Q: The target is a forkhead-associated protein from Spirochaetales: MGYKYCSEGHIMDPSWKYCPVCLAPLAGWLLTLDKEGKAHKFYTIHEGKSFLGAGADCELRVLGQGLSRQQAYITIIDGLCNIVDMGNGDCMKVNDVETTRSSLIDGDLIQFGEAVFKIKLL

The starting minibinder is: SLGITRQDFKNMFYPMVEMAKKVGRLNISPEDVALYERRLNKNVDMWEEFVREIDMTEENKRKLKKLAIRITITIVQKLVKYVKEKAAANQ

The predicted pose of the binder on its target:
């Protein structure tokens, strides 16, 4: 019988990397910055894939910043963080460089139009 | 100020490590605990800087208190994973 158990003792399919019963581990947080560069709000980021946008289906649901419904997605897999712009709104800039896809490290700045974010990674 | 000190993080961390050792029947060396305490301290520095920079609305205060607990849990989880991976590698 081909089972394995996660670090919390939950049964898993042998092919799974993550336990679906465990909470996705905290991997960092996303800060919204105002025009003066001060942090206003933050949103926790967890391992796996997270959609960023104004839509109700986004794990990183950010309202009032002019984001499209599904603006981008962030993946954090095996300690590697990447962001992919979905092309549904303003162009993405990472550290002031326009791009559709980028790796991210702690402290990186991400911008969509007037919306500025800083990512913090554990 | 949220009233959460660096000592409060340690007061959460050490009992969580002891519980993990007991529940998981893990042999966690003092060296490994010290390694992950240093990682905790680095994250507490980031959290403290963040607390100084963010608007201290009542919502943010509640979220920051929960974040402090979540950070500590995450570091203990990483320590447990590290120890289990070491033990598995010695088979």
């Amino acid at each position: 019988m081909g089972y394995k158990y996660c670090s919390e003792g939950h049964i898993m399919d042998p092919s799974w990397k993550y336990c679906p019963v465990c909470l996705a581990p905290l991997a960092g947080w996303l800060l919204t910055l105002d025009k003066e560069g001060k942090a206003h709000k933050f949103y926790t980021i967890h391992e796996g894939k997270s959609f960023l946008g104004a839509g109700a289906d986004c794990e990183l649901r950010v309202l009032g910043q002019g984001l499209s419904r599904q603006q981008a997605y962030i993946t954090i897999i095996d300690g590697l963080c990447n962001i992919v712009d979905m092309g549904n709104g303003d162009c993405m800039k990472v550290n002031d460089v326009e791009t559709t896809r980028s790796s991210l490290i702690d402290g990186d700045l991400i911008q969509f139009g007037e919306a500025v974010f800083k990512i913090k990674l554990l | 100020s949220l009233g959460i000190t660096r000592q409060d993080f340690k007061n959460m961390f050490y009992p969580m490590v002891e519980m993990a050792k007991k529940v998981g029947r893990l042999n966690i060396s003092p060296e490994d605990v010290a390694l992950y305490e240093r990682r905790l301290n680095k994250n507490v520095d980031m959290w403290e800087e963040f607390v100084r920079e963010i608007d201290m609305t009542e919502e943010n205060k509640r979220k920051l208190k929960k974040l402090a607990i979540r950070i500590t849990i995450t570091i203990v989880q990483k320590l447990v994973k590290y120890v289990k991976e070491k033990a598995a590698a010695n088979q």

Where do they meet?

A: The binder's second and third helices and their connecting loop cover a hydrophobic patch around target strand residues Trp29, Leu31 and Phe42, bordered by charged side chains. Every structure and binding effect described here is computed, not measured.

Q: Call the best design so far the reference. With phenylalanine in place of binder Leu67 and arginine in place of Lys84, would binding stay the same?

A: No, predicted binding drops sharply. In the third helix, Leu67 rests against target Trp29 and Phe42, while Lys84 has no lasting contact. The variant cannot be placed reliably. The ring may crowd the patch, but neither substitution is isolated.

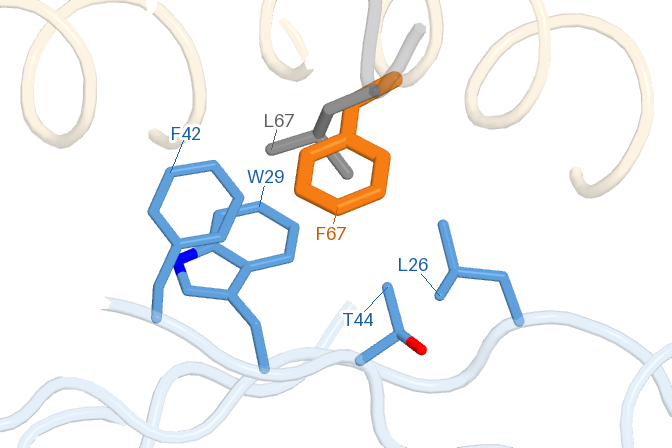
Phenylalanine (orange) in place of Leu67 (gray), with target Trp29 and Phe42 (blue). Here and below, any dashes link polar atoms that lie close in one sampled model; the text follows the consensus of the predictions, so the two can differ.

Q: Does threonine in place of Leu67 leave less affinity?

A: No, predicted affinity is far higher, and this becomes the reference. Threonine keeps target Trp29 but leaves Phe42. Binder Trp47 now reaches target Trp29, and binder Glu49 pairs with target Lys120, suggesting that a smaller side chain lets the helices settle differently.

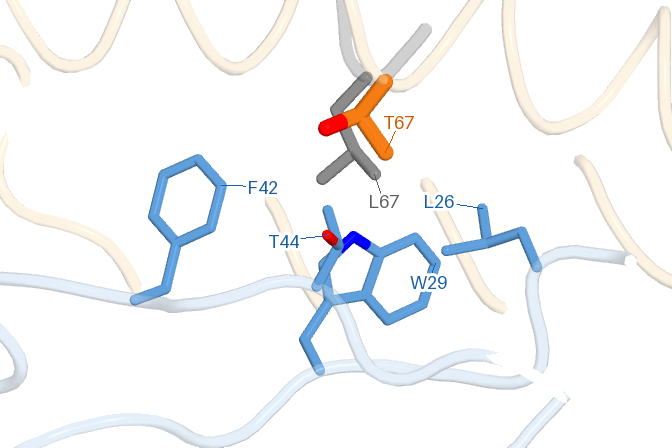
Threonine in place of Leu67, with target Trp29 and Phe42.

Q: How does a variant with glutamine in place of Asp55 and tyrosine in place of Thr67 compare?

A: Its modelled affinity falls far short. Loop position 55 keeps its backbone hydrogen bond to target Ala39 but loses His40. Tyrosine adds target Glu8, Phe42 and Thr44, so more contact need not mean a better fit. Either substitution could be responsible.

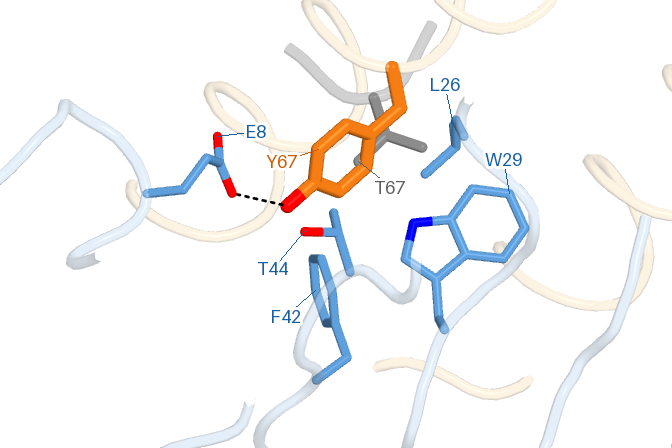
Tyrosine in place of Thr67, with target Glu8, Trp29, Phe42 and Thr44.

Q: Does tyrosine in place of Lys66 hurt or help?

A: Neither, by prediction. This third-helix lysine forms a salt bridge with target Glu8, whereas tyrosine only grazes Ser7 and Glu8. The bridge seems dispensable, and the reference stays.

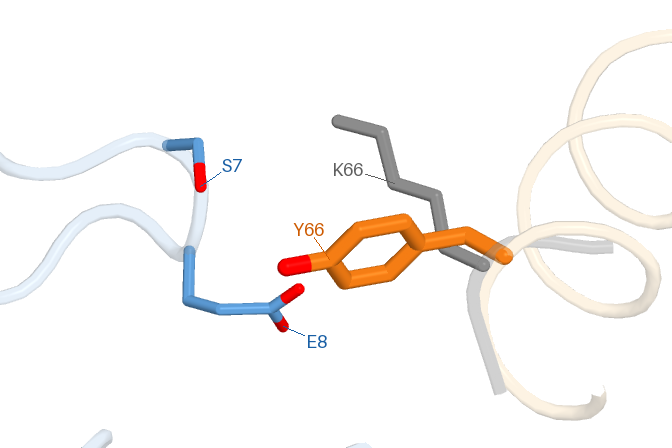
Tyrosine in place of Lys66, with target Ser7 and Glu8.

Q: Would binding hold steady with tyrosine in place of Phe50 and leucine in place of Lys78?

A: No, it is expected to fall steeply. From the second helix, Phe50 contacts target Trp29, Leu31, Phe42 and Lys120, while binder Lys78 pairs with target Glu47. No dependable pose emerges. Burying a hydroxyl or losing the charge pair could each be costly.

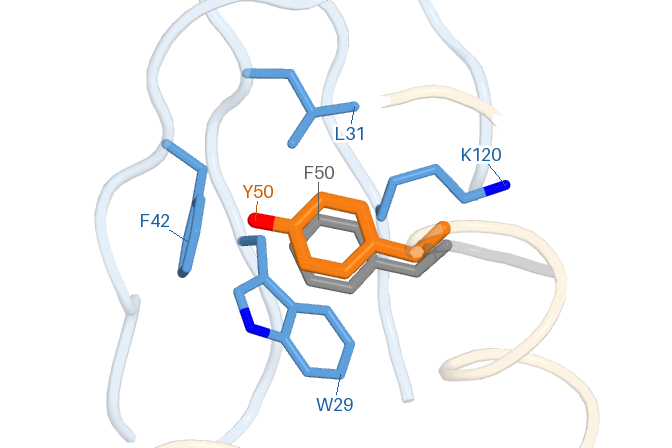
Tyrosine in place of Phe50, with target Trp29, Leu31 and Phe42.

Q: Is affinity lower with alanine in place of Asn43 and lysine in place of Arg70?

A: No, computed affinity rises, and both carry forward. Alanine largely withdraws from target Leu122, which binder Met46 now contacts. Lys70 makes a salt bridge with target Glu8, where arginine merely rested, while binder Lys66 loses its bridge. The credit cannot be divided.

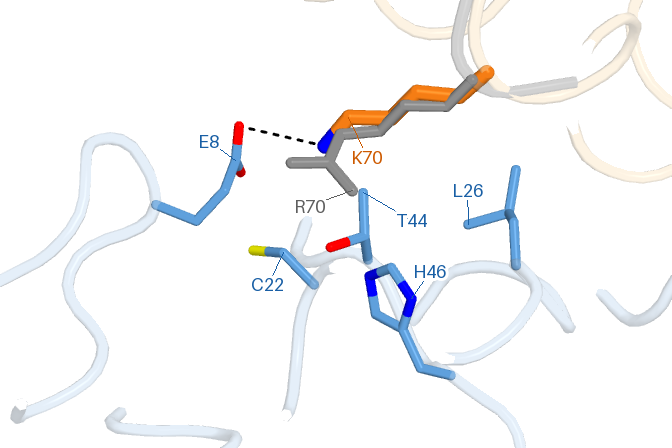
Lysine in place of Arg70, with target Glu8, Leu26 and His46.

Q: How does leucine in place of Phe50 compare with this reference?

A: It matches closely in predicted affinity and is not adopted. Leucine keeps target Trp29 and Leu31 and trades Phe42 for Lys120, while binder Met46 reaches Trp29 too. An aromatic ring appears unnecessary here.

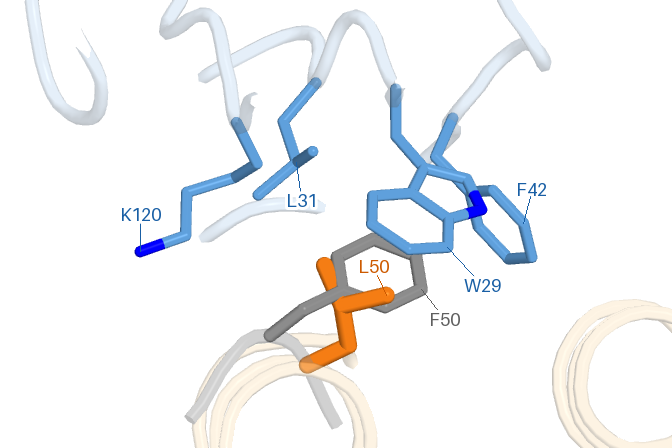
Leucine in place of Phe50, with target Trp29, Leu31, Phe42 and Lys120.

Q: Say whether aspartate in place of Glu49, with lysine in place of Ile54, hurts or helps.

A: The pair badly hurts predicted binding. Glu49 bridges to target Lys120, and the loop's Ile54 lies against target Leu31 and Phe42. The variant's placement is uncertain, but a shorter acid might not reach, and lysine would bring charge onto a hydrophobic surface.

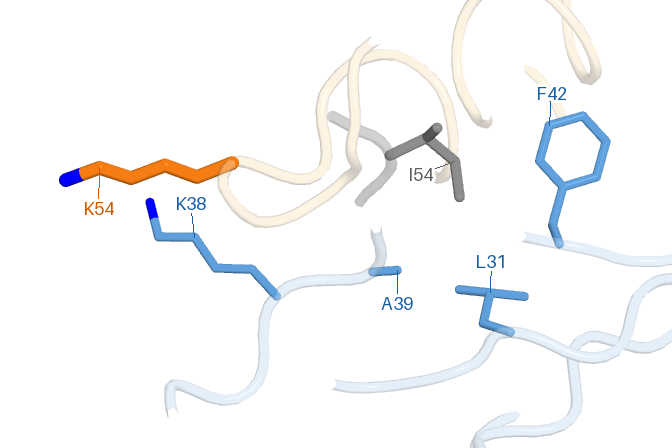
Lysine in place of Ile54, overlaid on the earlier design's pose, with target Leu31 and Phe42.

Q: If phenylalanine in place of Glu49 were the only difference, would binding remain the same?

A: No, the prediction is a decrease. Phenylalanine finds no stable partner. Glutamate's bridge to target Lys120 apparently outweighs any repulsion from nearby target Asp106.

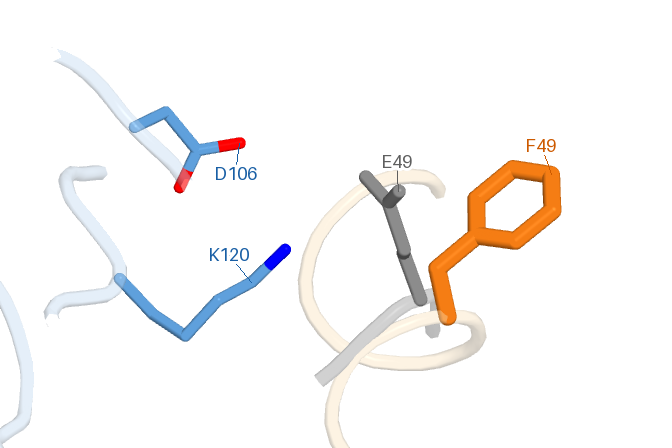
Phenylalanine in place of Glu49, with target Asp106 and Lys120.

Q: Does the variant with lysine in place of Ala43 and methionine in place of Leu64 retain less affinity?

A: Yes, it is predicted to retain less. Lysine lies against target Leu122 and hydrogen-bonds to its backbone, and methionine preserves leucine's contact with target Phe42. These contacts do not explain the loss.

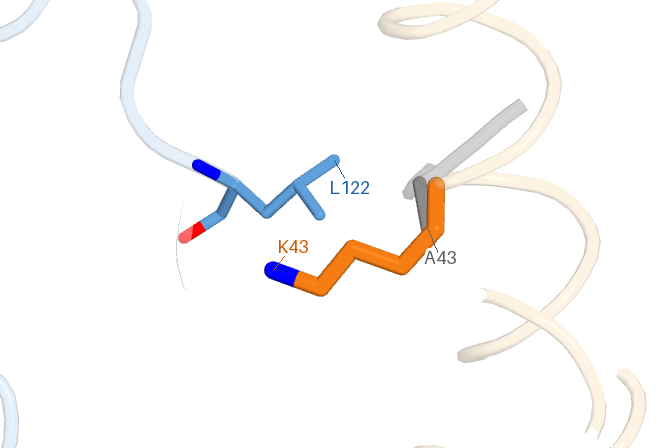
Lysine in place of Ala43, with target Leu122.

Q: How do leucine in place of Ile54 and phenylalanine in place of Lys70 fare together?

A: They fall well below the reference in computed affinity. Leucine keeps target Leu31 and Phe42 and adds Ala39. Phenylalanine exchanges the bridge to target Glu8 for Leu23 and Leu26. Altered branching in the loop or bulk at 70 might be the cause.

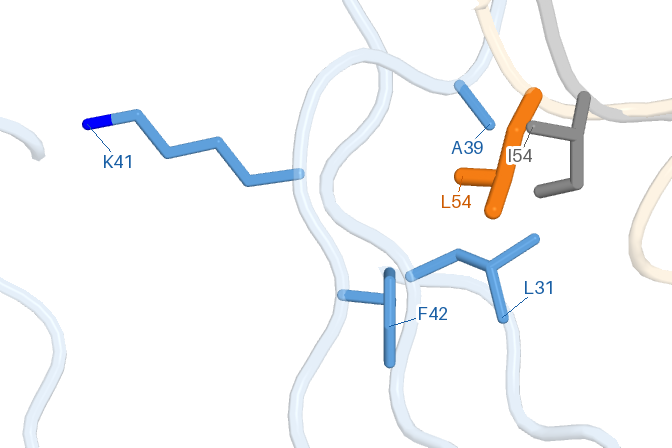
Leucine in place of Ile54, with target Leu31, Ala39 and Phe42.

Q: Does leucine in place of Glu53 help or hurt?

A: It hurts modelled binding. At the end of the second helix, leucine still touches target Leu31 and gains a backbone bond to Ala39, but forfeits salt bridges to Lys118 and Lys120. Those target lysines probably favor an acidic partner.

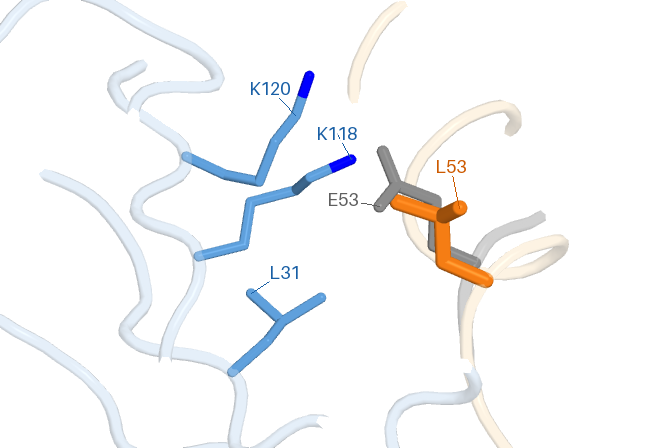
Leucine in place of Glu53, with target Leu31, Lys118 and Lys120.

Q: Would valine in place of Ile54 and asparagine in place of Asp55 leave binding unchanged?

A: No, predicted binding increases, giving a new reference. Valine keeps only target Phe42, while asparagine retains the backbone bond to target Ala39 and hydrogen-bonds to Asp34, an acid better suited to a neutral amide. Binder Arg52 and Glu53 gain backbone bonds to target Lys38 and Ala39, respectively, so the whole turn may fit better.

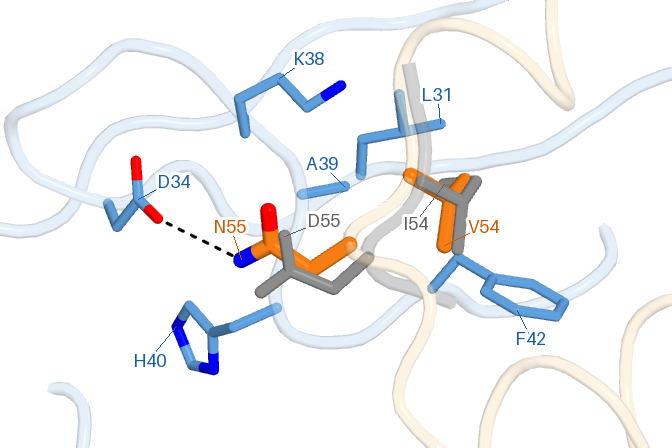
Asparagine in place of Asp55 and valine in place of Ile54, with target Asp34, Ala39 and Phe42.

Q: Is affinity lower with threonine in place of Glu53 and valine in place of Leu64?

A: Yes, far lower by prediction. Threonine loses the bridges to target Lys118 and Lys120, and binder Asn55 lets go of target Asp34. Valine still touches target Phe42. This fits a need for acid at 53, though valine's poor helix propensity could contribute.

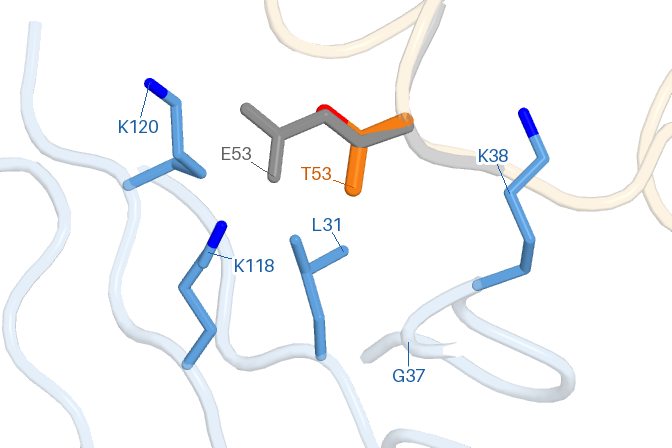
Threonine in place of Glu53, with target Leu31, Lys118 and Lys120.

Q: How does leucine in place of Phe50 compare when joined by valine in place of Lys70?

A: Expected affinity is about level, so the reference stays. Leucine holds target Trp29 and Leu31 but loses Phe42. Valine contacts target Leu26 instead of Glu8, and binder Lys66 takes over that salt bridge, perhaps compensating.

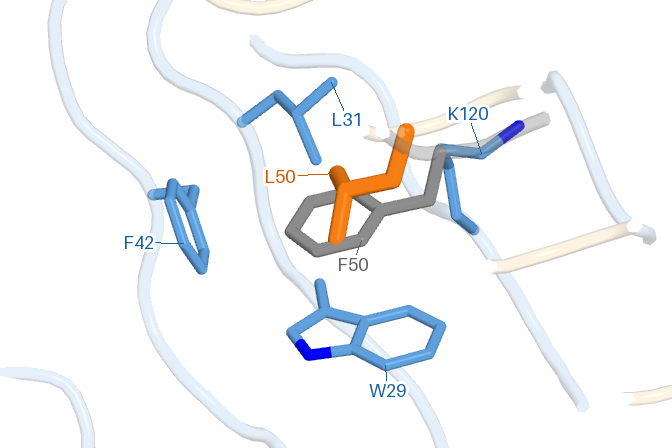
Leucine in place of Phe50, with target Trp29, Leu31 and Phe42.

Q: Take leucine in place of Phe50, isoleucine in place of Val54, glutamate in place of Asn55 and leucine in place of Thr67. Do they hurt or help?

A: They help predicted binding, and all carry forward. Leu50 keeps phenylalanine's partners. Ile54 extends across target Ala39, His40, Lys41 and Phe42, Glu55 hydrogen-bonds to target His40 instead of Asp34, and Leu67 adds target Leu26. Binder Met46 also gains target Trp29, Lys120 and Leu121. Earlier gains came with removing Ile54 and Leu67, so their worth seems to depend on their neighbors.

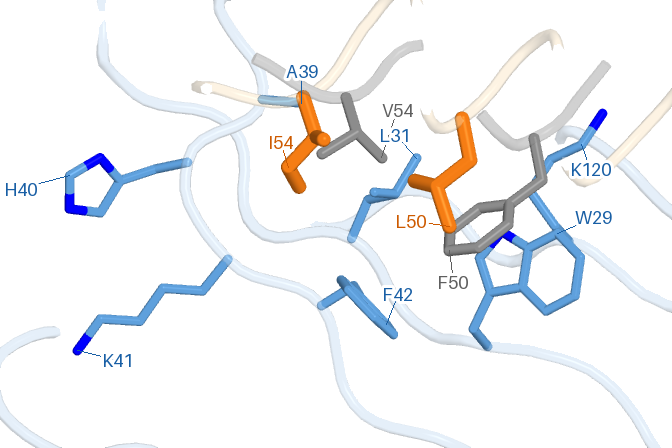
Leucine in place of Phe50 and isoleucine in place of Val54, with target Trp29, His40 and Phe42.

Q: Would binding stay the same with isoleucine in place of Val44, phenylalanine in place of Trp47, threonine in place of Ile75 and methionine in place of Gln77?

A: Yes, roughly, as modelled, and none is kept. Before and after, positions 44 and 75 lack lasting contacts, 47 brushes target Trp29, and 77 skims target Leu23 and Pro25.

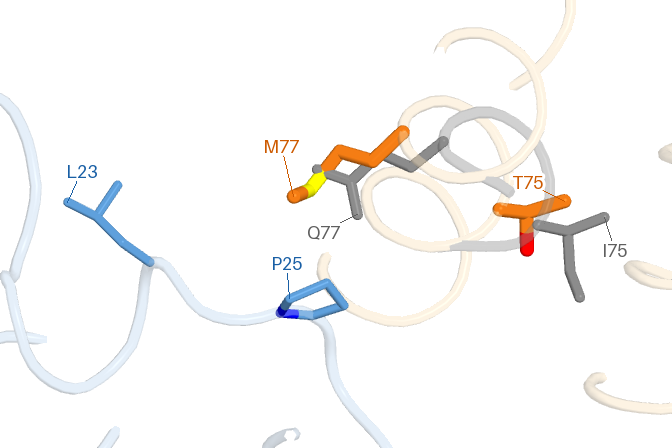
Methionine in place of Gln77 and threonine in place of Ile75, with target Leu23 and Pro25.

Q: Does leucine in place of Arg62 cost affinity?

A: No, computed affinity is about the same, and the reference stands. Neither side chain engages the target steadily from this third-helix position.

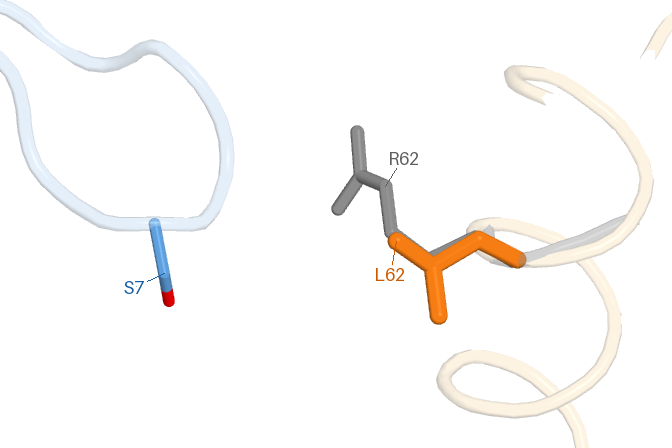
Leucine in place of Arg62, with target Ser7.

Q: How does a variant compare that has threonine in place of Ile54, leucine in place of Glu55, isoleucine in place of Leu67 and phenylalanine in place of Gln77?

A: It falls far short in predicted affinity. Threonine retains only target Phe42, and Leu55 loses the hydrogen bonds to target Ala39 and His40. Ile67 swaps target Leu26 for Thr44, and Phe77 settles against target Pro25. Binder Lys70 and Lys78 also lose target His46 and Glu47, respectively. A loosened loop is plausible, though not isolated.

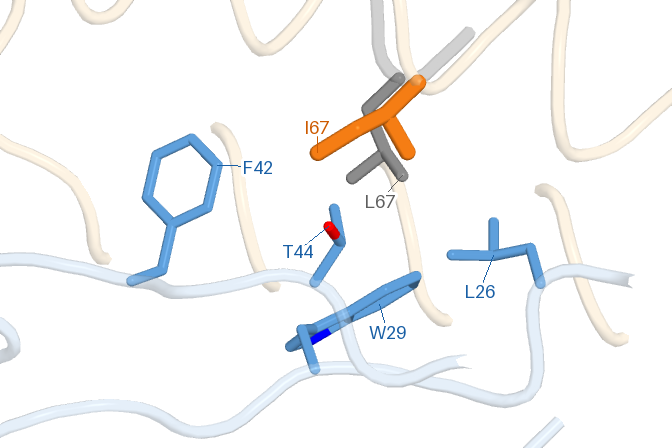
Isoleucine in place of Leu67, with target Leu26, Trp29, Phe42 and Thr44.

Q: Which design is best overall?

A: The one that differs from the start by Ala43, Leu50, Glu55 and Lys70. It has a confidently modelled interface and is predicted to bind far better: SLGITRQDFKNMFYPMVEMAKKVGRLNISPEDVALYERRLNKAVDMWEELVREIEMTEENKRKLKKLAIKITITIVQKLVKYVKEKAAANQ

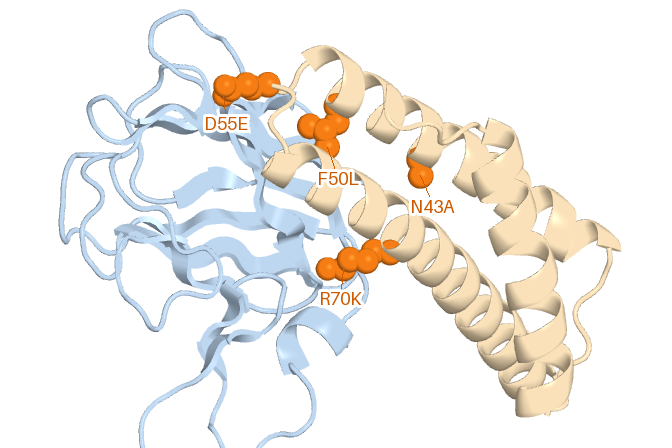
The final complex, with the target pale blue, the binder pale orange and side chains that differ from the start as orange spheres.

Q: What does this target want from a binder?

A: The predictions favor hydrophobic side chains at binder positions 46, 50, 54, 64, 67 and 71, covering target Trp29, Leu31 and Phe42. Leucine or phenylalanine serves at 50, while isoleucine or valine at 54 and leucine or threonine at 67 depend on context.

Around that core, they favor glutamates at 49 and 53 facing target Lys120 and Lys118, and a polar residue at 55 whose backbone bonds to target Ala39. In the best design, binder Asn60, Lys63 and Thr74 also hydrogen-bond to the target's backbone, while Lys70 and Lys78 meet target His46 and Glu47.

The predictions argue against replacing either of the glutamates at 49 and 53 with a hydrophobic residue. Less certainly, since these came with other substitutions, they disfavor aromatic rings at 67, tyrosine at 50, and charged or polar side chains at 54.